The site on this Bacillaceae transcription repressor poses a problem of mixed chemistry. Its strands and loops place nonpolar side chains beside exposed backbone, several acidic residues and an arginine, so a binder has to cover the hydrophobic surface while accommodating the polar groups around it. All structures and changes in binding described here are predictions, with nothing measured.

Target sequence: MLNECKEILLSDDQIVSMESGYVYYLQEGTLQLWELHNDGVEILINVLKPDDAVRLPDPSINSVYEFRTNKEKAQLILYKWDSLHKIEEKYYLLNKVATTTMRTELINHIKRKKFVKNRLVYLLQFLSQEFGEIENQYYILNIPLTHEHLSSLILSSRVTVTKLLNELKKQKVITNVQGFLYIRKDLIDRVGSYDCSLEVV

Starting binder sequence: NLMEEARKEVRAFLSSDDDGSEDSIRELIKRIKAILKKHGVSESDISAFAKAIDSSTAAAIKNANPGSIRHLLYRMLAWIRRYIRRR

In silico complex, binder last:
Amino acid sequence: MLNECKEILLSDDQIVSMESGYVYYLQEGTLQLWELHNDGVEILINVLKPDDAVRLPDPSINSVYEFRTNKEKAQLILYKWDSLHKIEEKYYLLNKVATTTMRTELINHIKRKKFVKNRLVYLLQFLSQEFGEIENQYYILNIPLTHEHLSSLILSSRVTVTKLLNELKKQKVITNVQGFLYIRKDLIDRVGSYDCSLEVV
Amino acid sequence: NLMEEARKEVRAFLSSDDDGSEDSIRELIKRIKAILKKHGVSESDISAFAKAIDSSTAAAIKNANPGSIRHLLYRMLAWIRRYIRRR
Repeated sequence: MLNECKEILLSDDQIVSMESGYVYYLQEGTLQLWELHNDGVEILINVLKPDDAVRLPDPSINSVYEFRTNKEKAQLILYKWDSLHKIEEKYYLLNKVATTTMRTELINHIKRKKFVKNRLVYLLQFLSQEFGEIENQYYILNIPLTHEHLSSLILSSRVTVTKLLNELKKQKVITNVQGFLYIRKDLIDRVGSYDCSLEVV
Repeated sequence: NLMEEARKEVRAFLSSDDDGSEDSIRELIKRIKAILKKHGVSESDISAFAKAIDSSTAAAIKNANPGSIRHLLYRMLAWIRRYIRRR
């Protein structure tokens, strides 16, 4: 039995519950991090990419957490914290946890914006810069996030997000090509600056 | 209503000092299925519920710790919430 780390391979529809005492390191693929509440509410709180690491929040929070994938394969490495003896390994993992936590806080900041349109354009900027591939004047988002997932990340409804995305398509800010979301780099990078035309006041 | 009744059962289970024996977990699932049936959920949808929680049920029984049990309970409630939203 491995005493310091375990490997979990996730494929379609598999879910991994988070337990205390472990650090979860994403070696390959992308994963969704979900928070489940005692009233059945589910919230997508983060999207993880390779080299990200997470640990269970404070146990006093009365929620449970799980990883999900959407038709993509992923590889998680579990490190039992109390079994790690090398200080270099602990430092490395804590640094990755800290970086991943800062991404969660950025998503939380986006959720606090008054107008849902502004939440969406900031979310698209964030996703483009974190996960987008650049081709010509576009970011190409090749992550499997549905309109329902986007709405959960910004605490809105699927209907509202779909409507706002259609408006952005009419404005030529985004387009779908072969199932991938293409986002105008020159427009989305300006979100938050004085010359942004996408934000509502 | 269905969600309130299910939440009441989950809350009662969590507030007991039971460590979540296999028998107690299976009895709770049986009670939740009975609540579903009482509220007109079809046998095919009840079967879908059971399938959706199979892995969490197995984990809760195998690991027998509060975290895995809480995870199972919250997943049952999440399924019920999605079911209600579909109607």

The 87-residue minibinder meets the site mainly through helix 4, which runs from the target's V64 past L36 toward E42. Each round tests a set of replacements on the incumbent, the best design so far.

## Round 1

The predicted affinity of S55->Q/Y74->L/A78->V/R85->K comes out ahead of the starting design's. On helix 3, Q55 hydrogen-bonds to the backbone of target I15, where serine had no steady contact. On helix 4, L74 gives up tyrosine's contacts with target N62 and S63 but still rests against L36, H37 and V64. V78 adds target L36 to alanine's contacts with G40 and E42, and K85 preserves the salt bridge to target E148.

Nearby, binder R70 gains a hydrogen bond to target N62, while binder H71 loses one to target S17. Longer reach at 55 and better nonpolar coverage of L36 plausibly help, although no replacement is tested alone. All four carry forward.

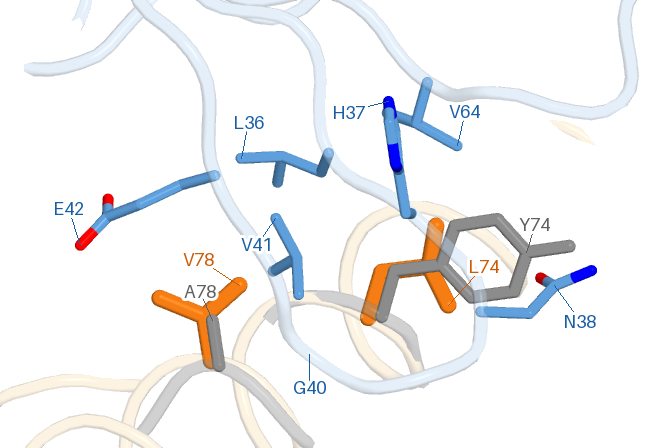
Y74->L/A78->V beside target L36, H37, G40, E42 and V64, with old side chains gray, new ones orange and target residues blue. In every panel, a dashed line is a polar contact in that particular model; the description keeps to bonds found in a majority of the models.

## Round 2

Given Q55->N/R70->N/V78->A/K85->Q, the binder is expected to bind far worse, and no reliable complex emerges. The shorter side chains jeopardize Q55's bond to target I15, R70's contacts with target N62 and V64, and V78's packing on target L36. Glutamine also cannot form K85's salt bridge. Alanine at 78 was compatible with the starting complex, so it is unlikely to be the whole explanation.

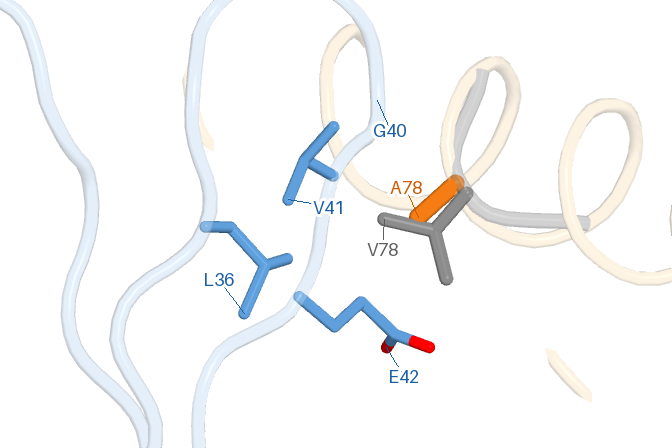
V78->A beside target L36, G40, V41 and E42.

## Round 3

R7->K/R75->Y looks like a large step backward in predicted binding, leaving the binder's placement uncertain. In the incumbent, R7 on helix 1 bonds to the backbone of target N38 and lies against D39. R75 on helix 4 packs against target L36 and pairs with E66, despite the target's like-charged R68 nearby. Lysine keeps the charge at 7, whereas tyrosine removes it at 75, making the lost salt bridge a plausible cause.

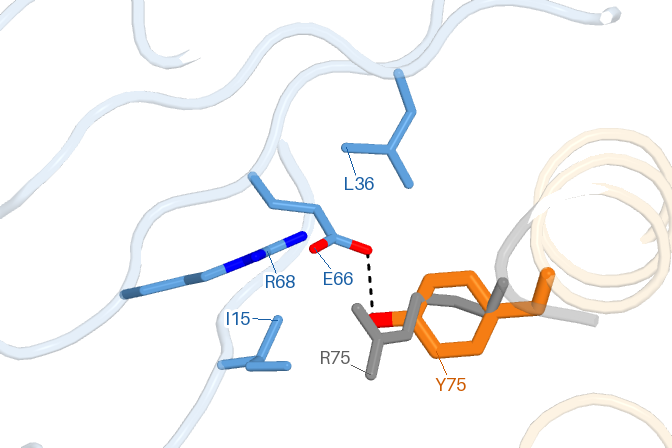
R75->Y beside target I15, L36, E66 and R68.

## Round 4

The R70->T/H71->R/L77->Q/R82->Y variant is predicted to engage the target far less strongly than the incumbent, with no dependable pose. All four positions lie on helix 4. H71 normally sits against target S17 and V64 and hydrogen-bonds to E66, an arrangement that the longer arginine may not fit. Tyrosine also forfeits R82's salt bridge to target E42, threonine lacks R70's reach, and glutamine makes the marginal contact at 77 polar.

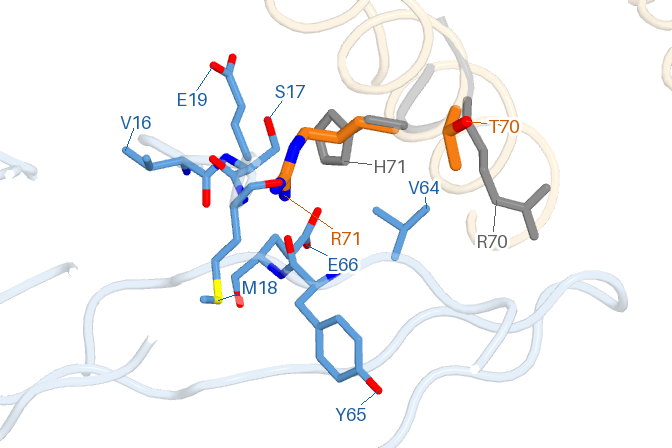
H71->R/R70->T laid onto the incumbent's pose, near target S17, E19, V64 and E66.

## Round 5

The computed affinity of R7->E/N63->D comes out about even with the incumbent's. E7 still touches target D39 but loses the bond to the N38 backbone. On helix 3, D63 puts a negative charge near target E19, which asparagine only grazed. Binder R75 and R81 also lose some packing, while binder R70 settles against target N62. The contacts do not explain why the cost is not greater, but R7's hydrogen bond appears dispensable. Neither replacement is kept.

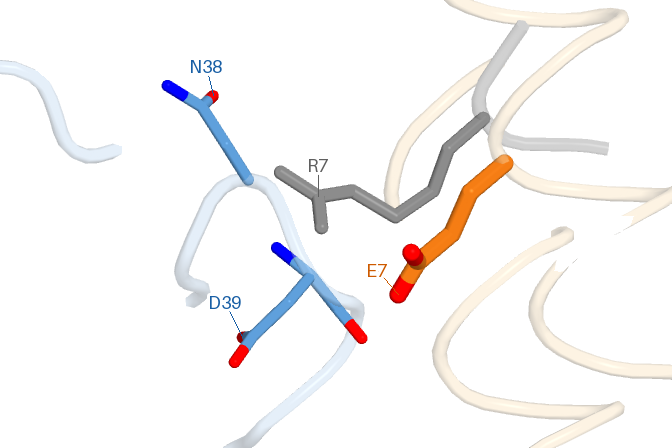
R7->E beside target N38 and D39.

## Round 6

With L28->T/N65->T, the binder is predicted to bind better. Position 28, on helix 2, has no steady target contact before or after. In the loop preceding helix 4, T65 hydrogen-bonds to target E19, which asparagine did not steadily engage, and the backbone of binder S68 now bonds to E19 too. A short hydroxyl side chain and the start of a helix both suit a carboxylate, so this is the likely source of the gain, though an indirect effect of T28 remains possible. Both carry forward.

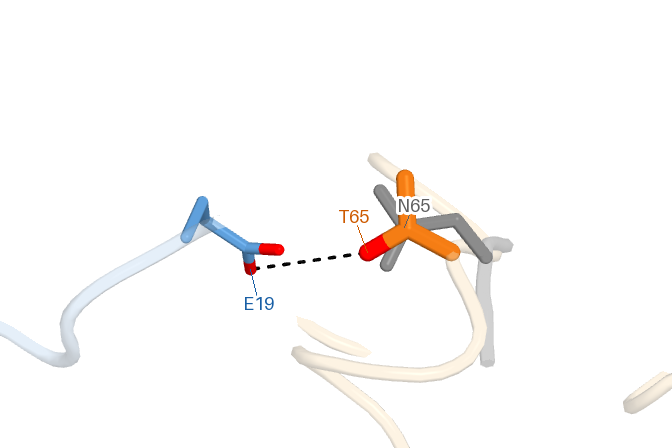
N65->T beside target E19.

## Round 7

H71->K/L74->Y looks like a major setback in modelled binding. K71 trades histidine's bond to target E66 for a salt bridge with E19 and a bond to the M18 backbone. Y74 regains its contacts with target N62 and S63. Meanwhile, binder R7, Q55 and T65 lose their hydrogen bonds to target N38, I15 and E19, respectively. The longer side chains may shift the binder, or lysine may compete with T65 for E19, so that new local contacts cost established ones.

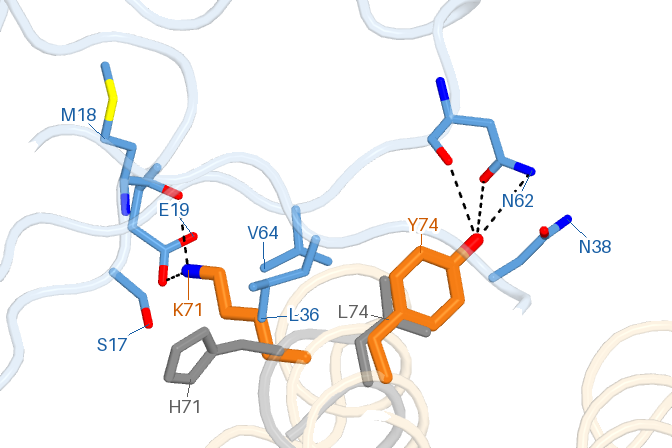
L74->Y/H71->K beside target M18, E19, L36, N62 and V64.

## Round 8

The T65->I/S68->Q/R75->M/R81->L variant is expected to engage the target much more weakly, and its position is unresolved. Isoleucine lacks T65's hydroxyl for target E19, and glutamine alters the neighboring backbone donor's side chain at 68. Methionine cannot pair with target E66. Leucine might mimic R81's packing against target G40 and V41, but not its bond to the D39 backbone. The combined loss of polar contacts probably matters.

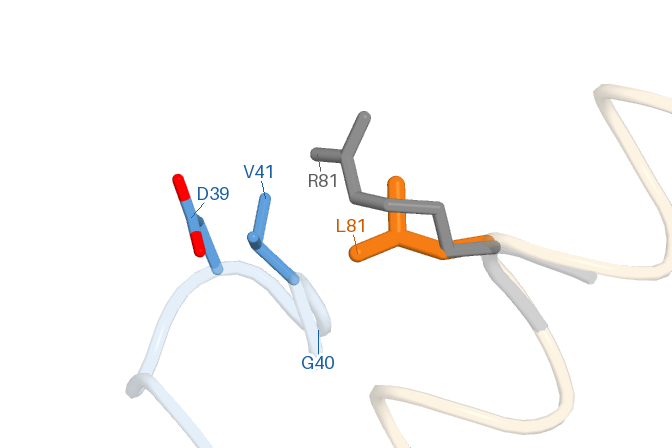
R81->L laid onto the incumbent's pose, near target D39, G40 and V41.

## Round 9

The predicted affinity of R7->F/T65->N comes out behind the incumbent's. F7 lies against target D39 without bonding to N38, which binder R70 now bonds to instead. Restoring asparagine at 65 removes the hydrogen bonds to target E19 from both that position and binder S68, and binder R75 slips off target L36. Since round 5 tolerates losing R7's bond, the release of E19 is the likelier cause.

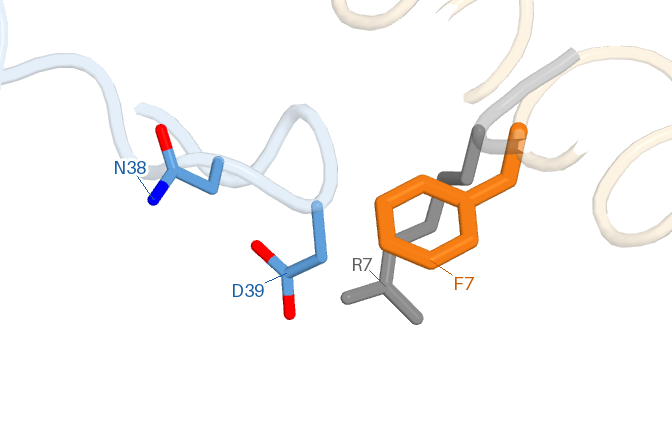
R7->F beside target N38 and D39.

## Round 10

Given D54->S/G67->N, the binder is expected to bind about as well as before. Position 54, on helix 3, makes no steady target contact with either side chain. At the start of helix 4, G67 grazes target E19, and N67 extends toward M18, S20 and L56 but only brushes them. Neither replacement adds a firm interaction, and neither is kept.

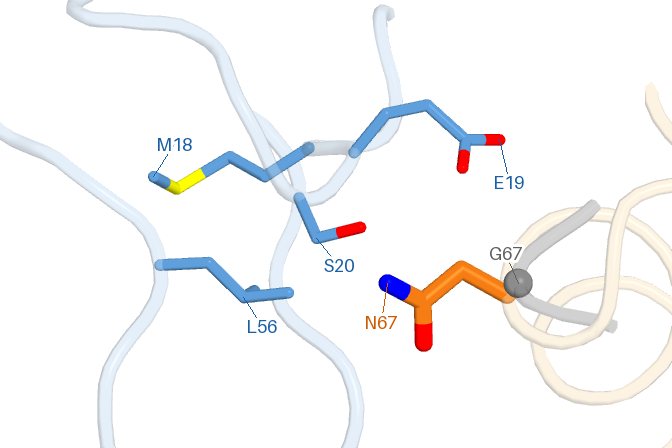
G67->N beside target M18, E19, S20 and L56.

## Round 11

S68->Y/R70->H looks like a wash in predicted binding. Y68 packs against target E19 in place of serine's backbone hydrogen bond, and H70 rests on target V64 as arginine did. The new packing may offset the lost bond, and position 70 appears not to require arginine. The incumbent stays.

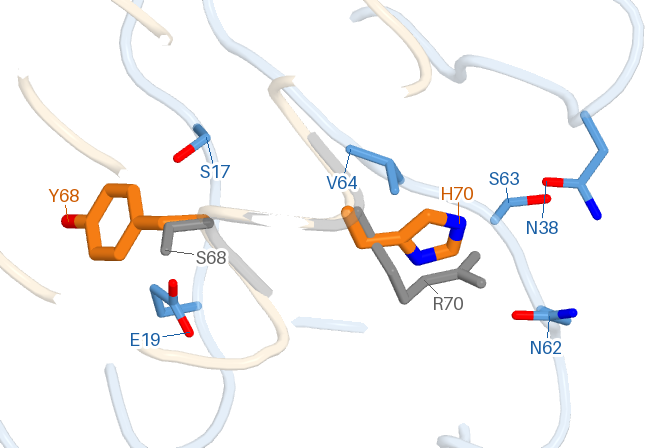
R70->H/S68->Y beside target E19, N62 and V64.

## Round 12

The H71->F/R81->V variant is predicted to engage the target far less strongly, without a credible pose. Phenylalanine keeps a ring at 71 but cannot hydrogen-bond to target E66. Valine is short and has no side-chain donor for the backbone of target D39. Either loss could account for the result.

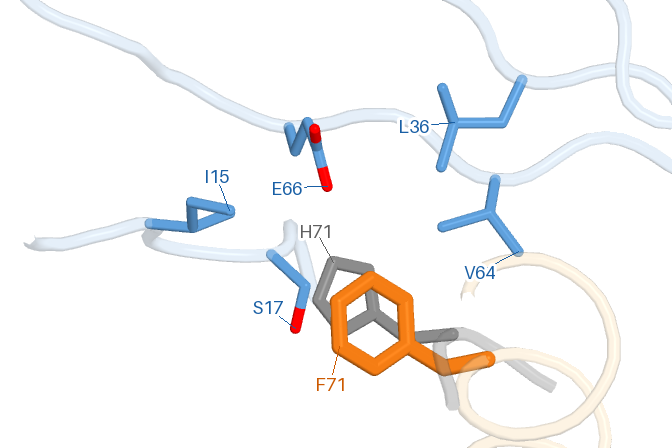
H71->F beside target S17, V64 and E66.

## Round 13

The computed affinity of R70->A/V78->Q comes out far behind, with no convincing complex. Alanine removes most of the side chain that covers target V64. Glutamine puts a longer, polar group where V78 fits against target L36, G40 and E42. Both changes probably weaken nonpolar packing along helix 4.

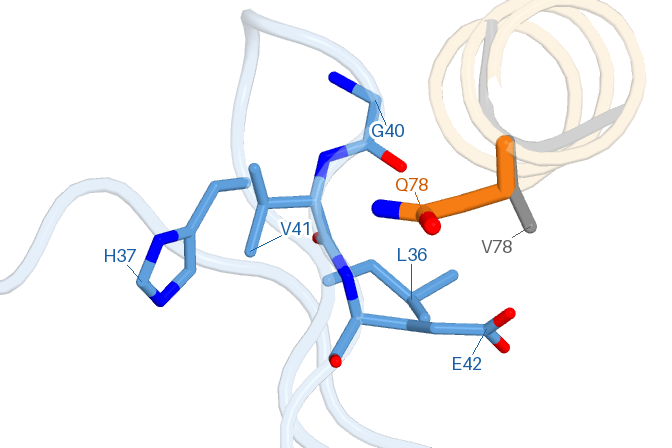
V78->Q laid onto the incumbent's pose, near target L36, G40 and E42.

## Round 14

With R7->K/T65->I/V78->K/R82->K, the binder is predicted to bind far worse and finds no trustworthy pose. The lysines at 7 and 82 conserve charge but shorten the reach toward target N38 and E42. I65 cannot hydrogen-bond to target E19, and K78 brings a charge against target L36. These last two are the harsher chemical changes, though their effects cannot be separated.

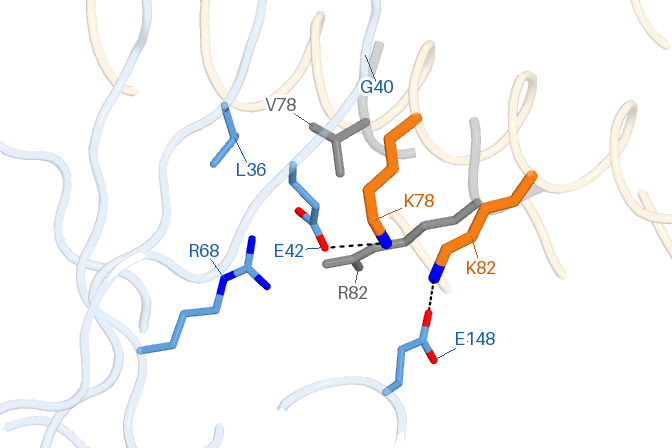
V78->K/R82->K beside target L36, G40, E42 and R68.

## Round 15

R75->K/L77->F looks like a steep decline in predicted binding, and the docking becomes uncertain. Lysine retains R75's charge but may not reproduce its combined contact with target L36 and E66. Phenylalanine may crowd target N38, against which L77 now packs. Keeping a positive charge at 75 is not enough in this pairing.

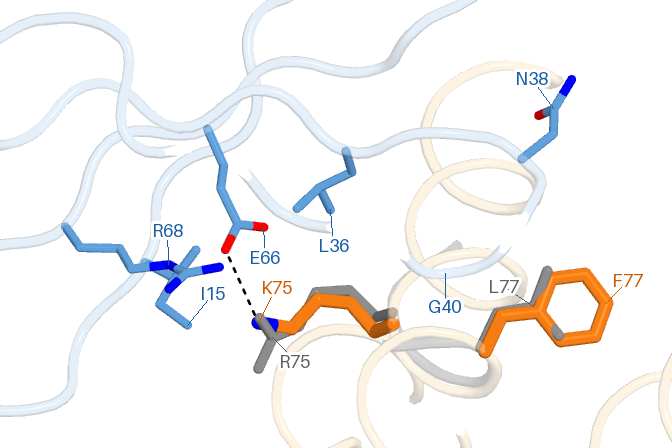
R75->K/L77->F beside target L36, N38, E66 and R68.

## Round 16

The H71->D/R75->L variant is expected to engage the target much less strongly, with no reliable placement. In the incumbent, both positions bond to target E66. Leucine cannot pair with that carboxylate and aspartate would repel it, which offers a simple explanation for the loss.

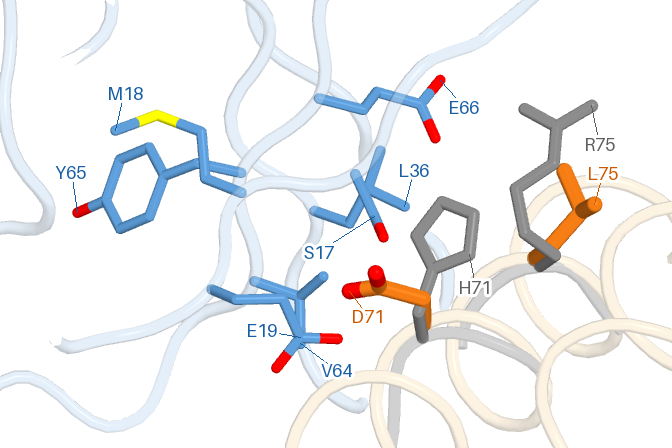
H71->D/R75->L laid onto the incumbent's pose, near target S17, L36, V64 and E66.

## Round 17

The predicted affinity of R70->S/L77->T/V78->I/R82->I comes out far behind, and the complex is poorly defined. Serine and threonine offer less surface to target V64 and N38, isoleucine at 78 may crowd target G40, and I82 cannot pair with target E42. Three added beta-branched residues may also destabilize helix 4.

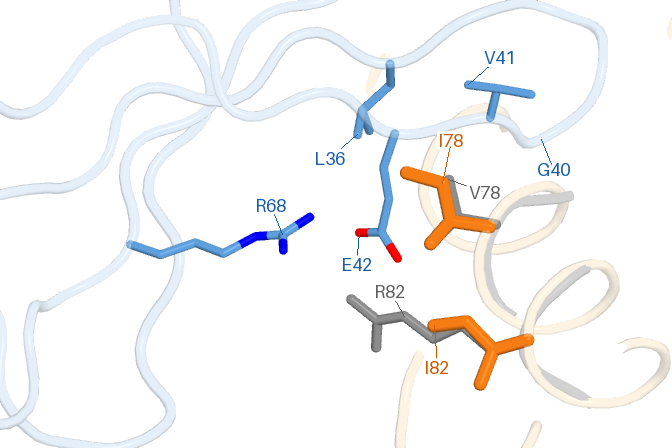
V78->I/R82->I laid onto the incumbent's pose, near target L36, G40, E42 and R68.

## What the target wants from a binder

The best design is the round 6 variant, carrying L28->T/S55->Q/N65->T/Y74->L/A78->V/R85->K. It is predicted to bind better than the starting design, with a confidently modelled interface.

Final binder sequence: NLMEEARKEVRAFLSSDDDGSEDSIRETIKRIKAILKKHGVSESDISAFAKAIDQSTAAAIKNATPGSIRHLLLRMLVWIRRYIKRR

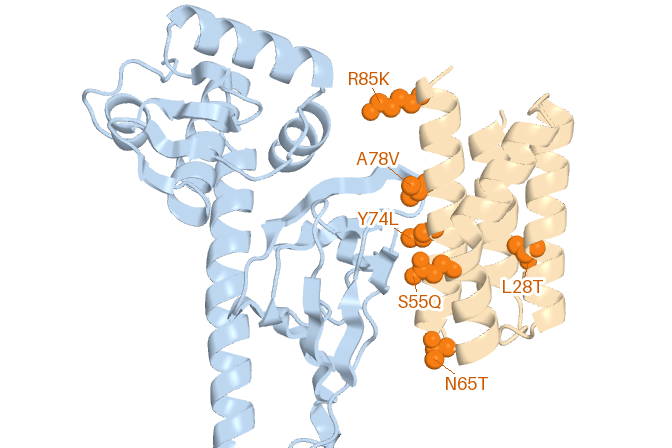
The final complex, with the target pale blue, the binder pale orange and side chains that differ from the start as orange spheres.

The predictions favor compact nonpolar side chains at binder positions 74 and 78, leucine and valine, over target L36 and its neighbors. Around them, the favored design matches the target's acidic residues: T65 bonds to E19, H71 and R75 to E66, R82 to E42, and K85 to E148. Binder Q55 and R81 supply long donors for the target backbone at I15 and D39. Position 70 appears to need enough bulk to cover target V64, as arginine or histidine provides, while 7, 54, 63, 67 and 68 tolerate at least some change.

The predictions argue against long polar side chains at 78, small ones at 70, and removing the partners of the target's carboxylates. Every variant that alters binder H71, R75, L77, R81 or R82 is predicted to bind far worse. Because replacements always come in groups, this supports preserving those residues as a set without showing that each is essential.